# Side-chain choices for a minibinder against HPr

The binding site on the phosphocarrier protein HPr from Lachnospiraceae posed a mixed chemical problem. Its helices exposed methionine, valine, isoleucine and leucine side chains among arginines and polar loop residues. A binder had to cover the nonpolar surface while accommodating the charges and hydrogen-bonding groups around it. The starting design was a helical minibinder of 70 residues.

Target sequence: MKQFDFVVQASVGIHARPAMQLVNLTRKFQSNIKLSYNGNSANAKNIVSVLMLRANQGAEVVFLINGPDEEEAYKQLQEFCETNL

Starting binder sequence: SKEAKKLANEINGLVFAMMDKLSPDMAEKFLDGVQKIIDKAQDKYGSPVDKLKQMLKDIKALVKEFKALQ

Backbone model:
């Protein structure tokens, strides 16, 4: 299991376009990927669940990654967040 | 809940199926529509399952609208 926190920098937050980019990335991995915000949790491979979090700019989100490719998913998700969120 | 998860998965499938068919410009408009539908349902009273049922209904209508434009 790998875990990291991230504070959303994108002015629109995790809205439709950055959320779709995120889901396109997470779907490449076999690992289970959860995104948590404000006591709520989403399957990060499901666009509806991610959008329902309403993680706006400044939101502190937590990624939980568990599976056979969790190390690679962890690295790529951290890079994605730094670049796109 | 199992029903909420099933509804969310169905909506996810519909959204991705449309994104695969749409041009970049139309995909942007479709995603904006999806966002508005989700925001509207989230603002209503009701259980998570009721919100997801309304989202599914509205997203199916959005899919039909965008297919007619193809």
């Amino acid at each position: 299991m790998k875990q990291f926190d991230f504070v959303v920098q994108a002015s629109v937050g995790i809205h439709a376009r950055p959320a779709m980019q995120l889901v396109n990335l997470t779907r490449k991995f076999q690992s289970n990927i959860k995104l948590s915000y404000n006591g709520n949790s989403a399957n990060a491979k499901n666009i509806v669940s991610v959008l329902m979090l309403r993680a706006n700019q400044g939101a502190e989100v937590v990624f939980l990654i568990n599976g056979p490719d969790e190390e690679e998913a962890y690295k790529q998700l951290q890079e994605f967040c730094e670049t796109n969120l | 809940s199992k029903e909420a998860k099933k509804l969310a998965n169905e909506i996810n499938g519909l959204v991705f199926a449309m994104m695969d068919k749409l041009s970049p410009d139309m995909a942007e408009k479709f995603l904006d529509g999806v966002q508005k539908i989700i925001d509207k349902a989230q603002d209503k009273y009701g259980s998570p399952v009721d919100k997801l049922k309304q989202m599914l209904k509205d997203i199916k209508a959005l899919v039909k609208e965008f297919k007619a434009l193809q």

Nothing was measured experimentally; all structures and binding effects were computed predictions. Each variant carried one replacement in the binder and was compared with the parent sequence, meaning the best design up to that point.

## 1. Asn12Leu

Asn12Leu, in binder helix 1, was predicted to be severely damaging. Asparagine had rested against target Asn46 and hydrogen-bonded to the backbone of target Ile47. Leucine kept only the Asn46 contact, and the hydrogen bonds from binder Ala8 and Asn9 to that residue also disappeared. The amide probably anchored a small polar network that a hydrocarbon could not support.

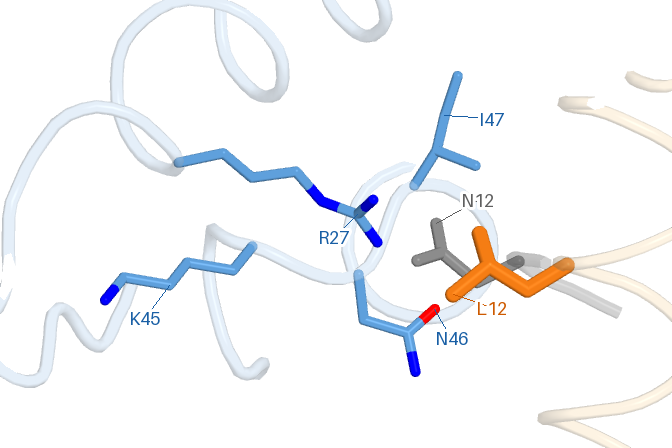
Asn12Leu, with the old side chain in gray, the new one in orange, and target Arg27, Lys45, Asn46 and Ile47 in blue. Only one of the repeated predictions is pictured each time, with dashes for its possible hydrogen bonds; the text counts only contacts that most of the models share.

## 2. Gln42Met

Gln42Met, in helix 2, ranked better and became part of the parent sequence. Glutamine had touched target Met52 and hydrogen-bonded to its backbone. Methionine gave up that bond but lay against both Met52 and Arg54 of the target, suggesting that flexible nonpolar packing was worth more here.

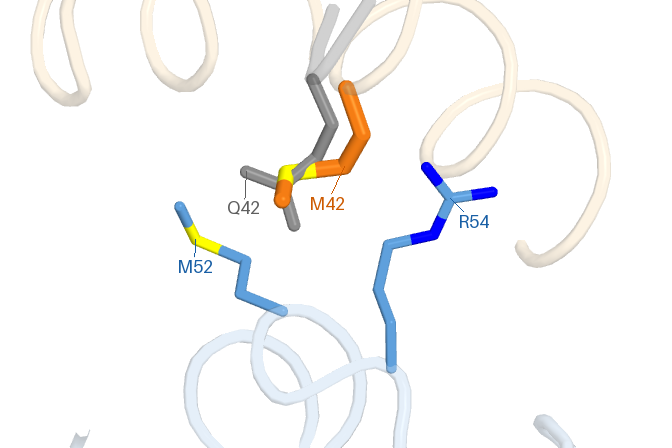
Gln42Met beside target Met52 and Arg54.

## 3. Asn12Gly

The calculation disfavored Asn12Gly. Glycine lost the hydrogen bond to the target Ile47 backbone and only grazed target Asn46 and Val48. The missing amide was a likely cause, perhaps compounded by glycine's tendency to loosen a helix.

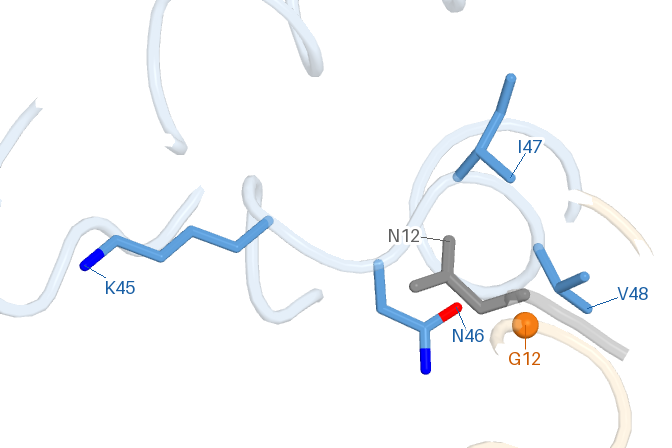
Asn12Gly with target Lys45, Asn46, Ile47 and Val48.

## 4. Met19Leu

Met19Leu, in helix 1, was predicted to destabilize the complex. Methionine had packed against target Met20, which leucine scarcely reached. Both side chains were nonpolar, so the shorter, branched shape of leucine seemed to be the problem.

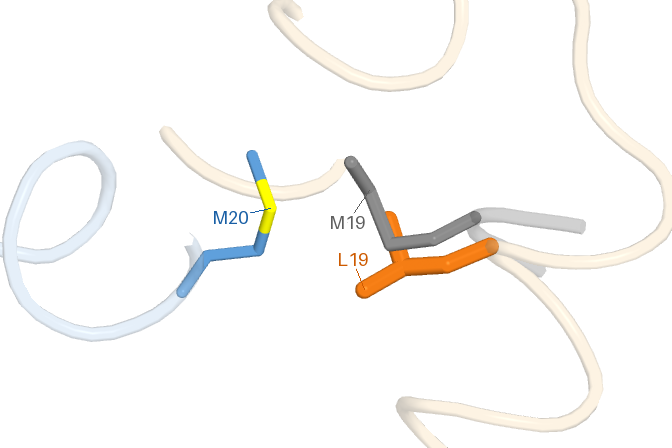
Met19Leu opposite target Met20.

## 5. Gln35Asn

The Gln35Asn variant, altered in helix 2, ranked worse. Asparagine retained the hydrogen bond to target His15 and the packing against target His15 and Ala16, but lost the bond to the Ala16 backbone. With one methylene fewer, the amide apparently could not reach both partners.

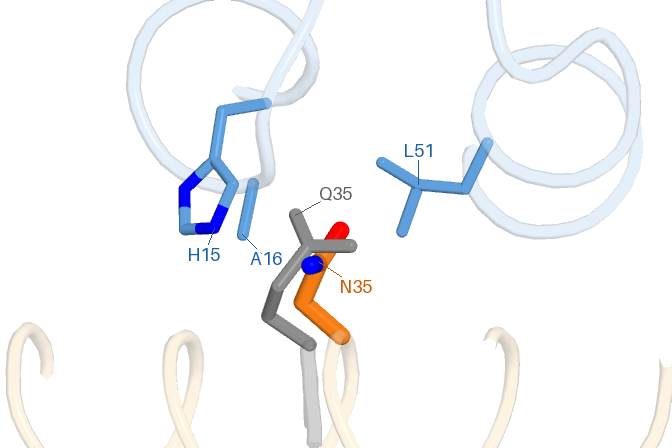
Gln35Asn near target His15, Ala16 and Leu51.

## 6. Lys51Met

In helix 3, Lys51Met was predicted to be harmful. Lysine had only brushed target Met52, whereas methionine settled against it. Elsewhere, the backbone of binder Ala8 lost its hydrogen bond to target Asn46. That loss may have outweighed the gain, but the local contacts did not explain the result.

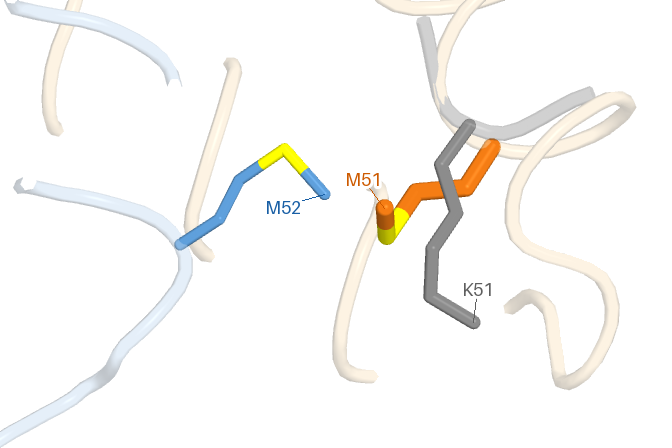
Lys51Met next to target Met52.

## 7. Ile11Leu

Ile11Leu, in helix 1, was predicted to be advantageous and was carried forward. Both isomers contacted target Val48, but with leucine present, binder Ile38 also reached target Met52. Moving the side-chain branch away from the backbone may have let the helices seat more comfortably.

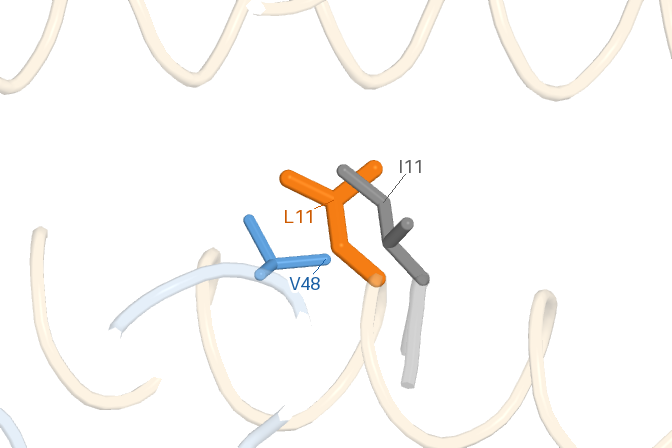
Ile11Leu facing target Val48.

## 8. Asn12Arg

Asn12Arg ranked below the parent sequence. Arginine still touched target Asn46, but it lost the bond to the target Ile47 backbone and brought a positive charge near target Arg27. Binder Ala8 and Asn9 also lost their bonds to Asn46. Repulsion and a disrupted polar network plausibly outweighed new contacts made by binder Val15 and Gln35.

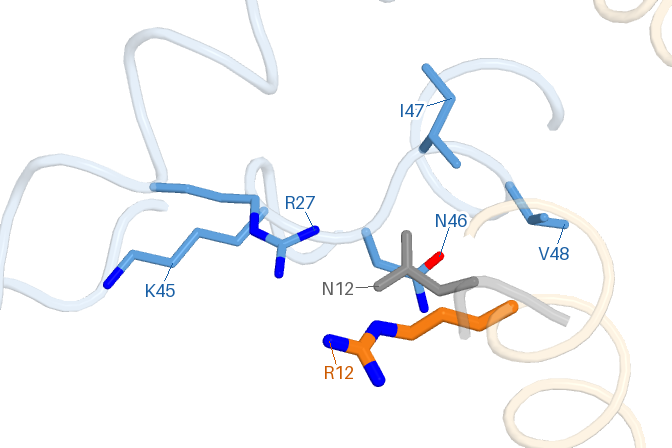
Asn12Arg among target Arg27, Lys45, Asn46, Ile47 and Val48.

## 9. Leu11Tyr

Leu11Tyr was strongly disfavored by the calculation. Tyrosine still met target Val48, but binder Ile38 lost contact with target Val48 and Met52, and binder Phe16 with target Ile47. The large ring probably kept neighboring side chains from closing onto the nonpolar patch.

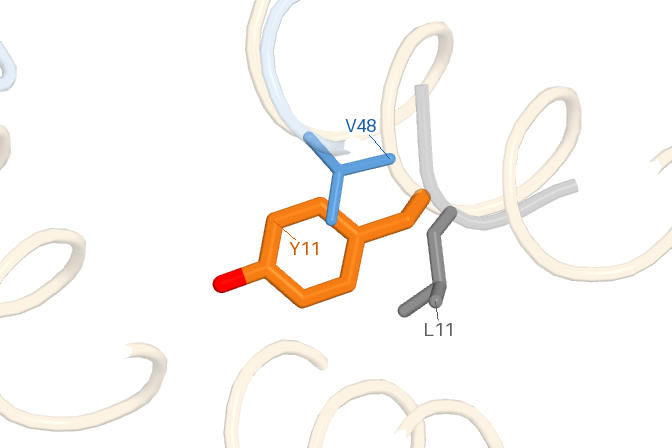
Leu11Tyr beside target Val48.

## 10. Leu11His

The Leu11His variant ranked far worse. Contact with target Val48 persisted, but hydrogen bonds from binder Asn9 to target Asn46 and from binder Gln35 to the target Ala16 backbone vanished, as did packing between binder Phe16 and target Met20. Together with tyrosine, histidine suggested that a rigid, partly polar ring fitted this position poorly.

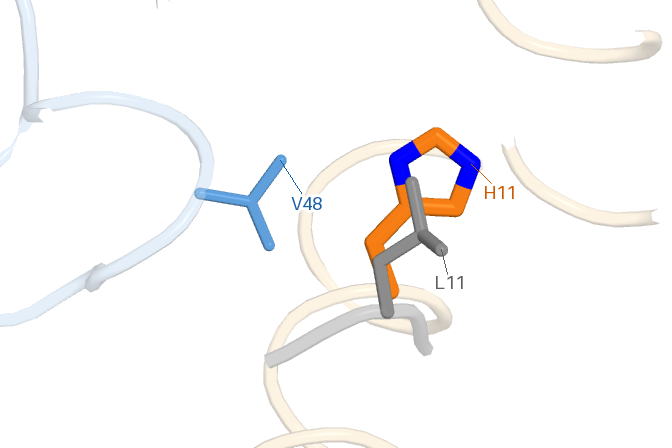
Leu11His beside target Val48.

## 11. Met42Gln

Met42Gln, which restored the starting residue, was predicted to be damaging. Glutamine regained its bond to the target Met52 backbone and, like methionine, touched target Met52 and Arg54. Binder Gln35 gained contact with target Leu51 but lost its bond to target Ala16, while binder Phe16 and Ile38 lost some packing. Methionine's advantage may therefore have involved the fit of the wider interface as well as its immediate neighbors.

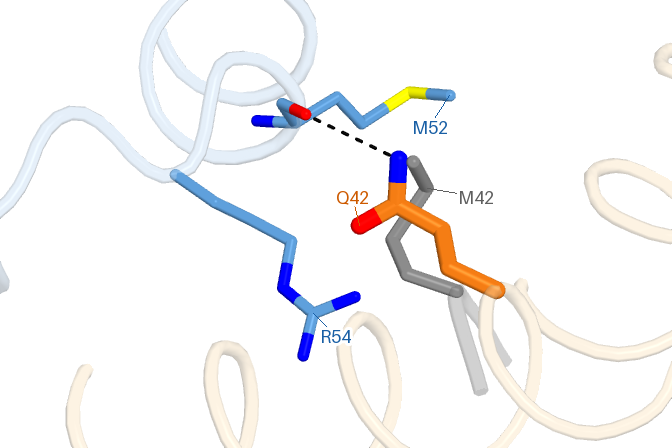
Met42Gln with target Met52 and Arg54.

## 12. Asp39Leu

Asp39Leu, in helix 2, was predicted to be tolerated, ranking about level with the parent sequence, and was not adopted. A salt bridge to target Arg54 gave way to packing against the same residue. The new contact may have compensated, or binder Asp43, which also paired with Arg54, may have made the charge dispensable.

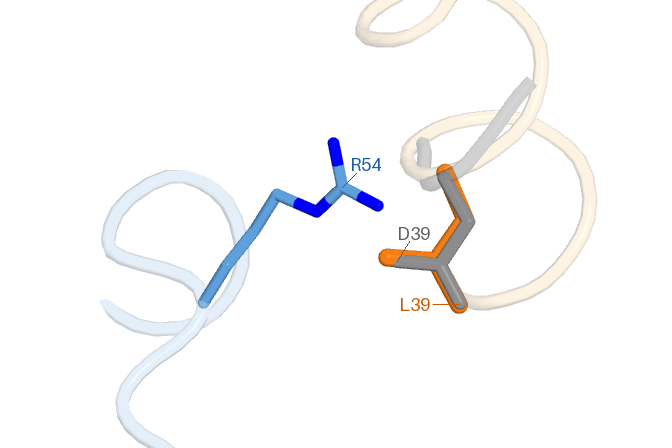
Asp39Leu next to target Arg54.

## 13. Phe16Asn

In helix 1, Phe16Asn was predicted to be harmless but offered no gain, so the parent sequence kept phenylalanine. The ring had covered target Met20, Val23, Arg27 and Ile47, whereas asparagine hydrogen-bonded to Arg27. Binder Ala8, Asn9 and Asn12 lost their hydrogen bonds, but binder Asp25 formed a salt bridge with target Arg17, and binder Val15 and Leu31 gained packing. These changes apparently offset one another.

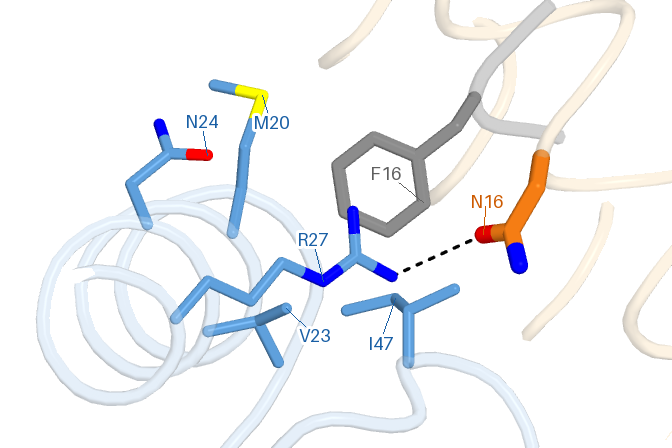
Phe16Asn with target Met20, Val23, Asn24, Arg27 and Ile47.

## 14. Leu31Phe

The calculation disfavored Leu31Phe in helix 2. Phenylalanine kept leucine's contacts with target Ala16 and Met20 and extended to target Ile47 and Leu51, while binder Ile38 lost touch with target Met52. Crowding by the ring may have cost more than its wider reach returned.

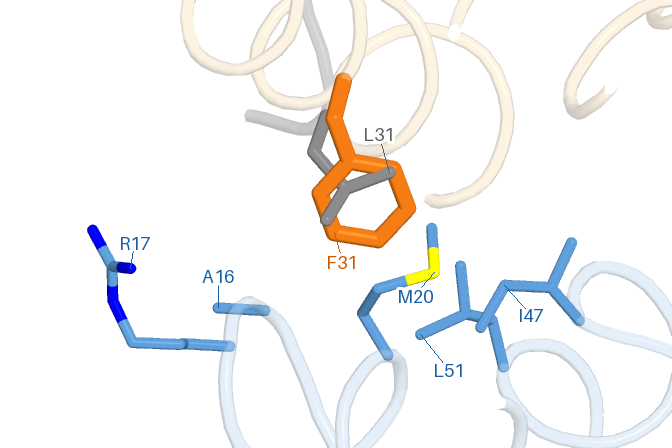
Leu31Phe among target Ala16, Arg17, Met20, Ile47 and Leu51.

## 15. Val15Arg

Val15Arg, in helix 1, was predicted to destabilize the complex. Valine's packing against target Ile47 was replaced by a positive charge close to target Arg27. The binder shifted, gaining some contacts elsewhere but separating its Ala8, Asn9 and Asn12 from target Asn46. Charge repulsion and the loss of a compact nonpolar group were both plausible causes.

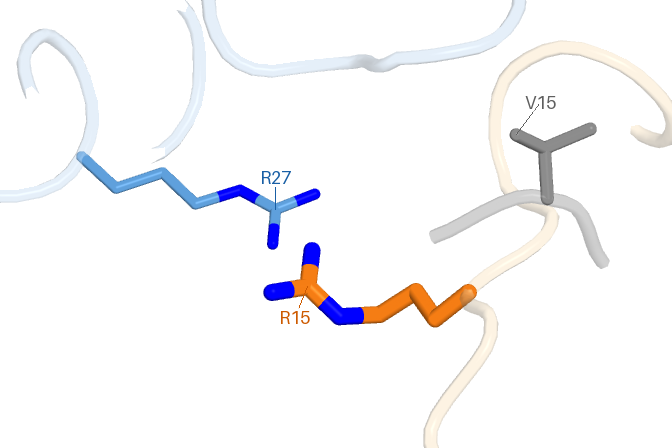
Val15Arg near target Arg27, with the old binder superimposed on the new pose.

## 16. Val15Ile

Val15Ile was predicted to be helpful and was retained. Like valine, isoleucine rested on target Ile47, although binder Ile38 lost its contact with target Met52. The extra carbon may have filled the space more snugly, but the contacts alone did not account for the gain.

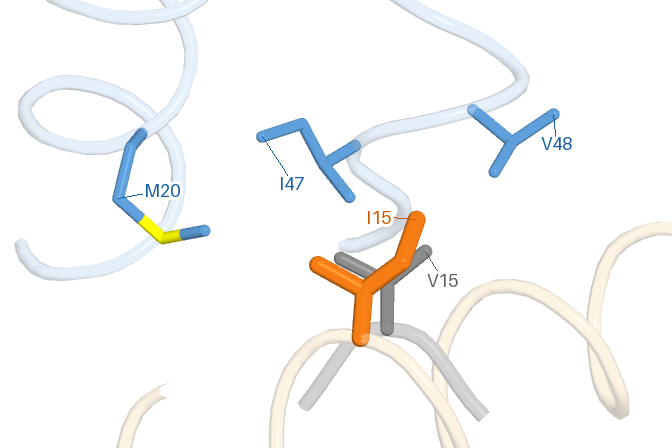
Val15Ile with target Met20, Ile47 and Val48.

## The resulting design

The best design combined Ile11Leu, Val15Ile and Gln42Met. It ranked far better than the starting design, and its interface was predicted with confidence.

Final binder sequence: SKEAKKLANELNGLIFAMMDKLSPDMAEKFLDGVQKIIDKAMDKYGSPVDKLKQMLKDIKALVKEFKALQ

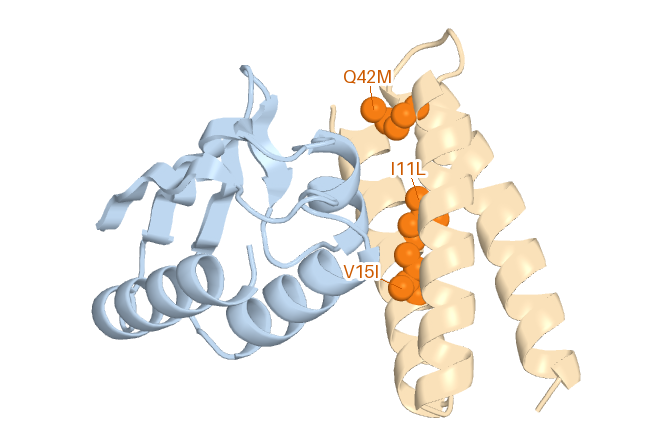
The final complex, with the target in pale blue, the binder in pale orange, and the side chains introduced by Ile11Leu, Val15Ile and Gln42Met as orange spheres.

## What this target wanted from a binder

Over the nonpolar patch, the predictions favored nonaromatic, hydrophobic side chains of closely matched shape: binder Leu11 on target Val48, binder Ile15 on target Ile47, and binder Leu31 on target Met20. Methionine was preferred at binder positions 19 and 42, facing target Met20 and Met52 respectively. Binder Ile38, Leu52 and Met55 completed this surface but were never varied.

Beside the patch, the predictions favored amides able to reach the target backbone, with binder Asn12 bonding to Ile47 and binder Gln35 to Ala16. Binder Glu28 paired with target Arg17, and binder Asp39 and Asp43 with target Arg54. Of these acids only Asp39 was tested, and it accepted leucine, much as binder Phe16 accepted asparagine.

The calculations argued against rings at binder positions 11 and 31, shorter side chains at 19 and 35, methionine at 51, loss of the amide at 12, and arginine at 12 or 15, near target Arg27. They favored a good fit across the whole interface over simply enlarging the contact made by any one side chain.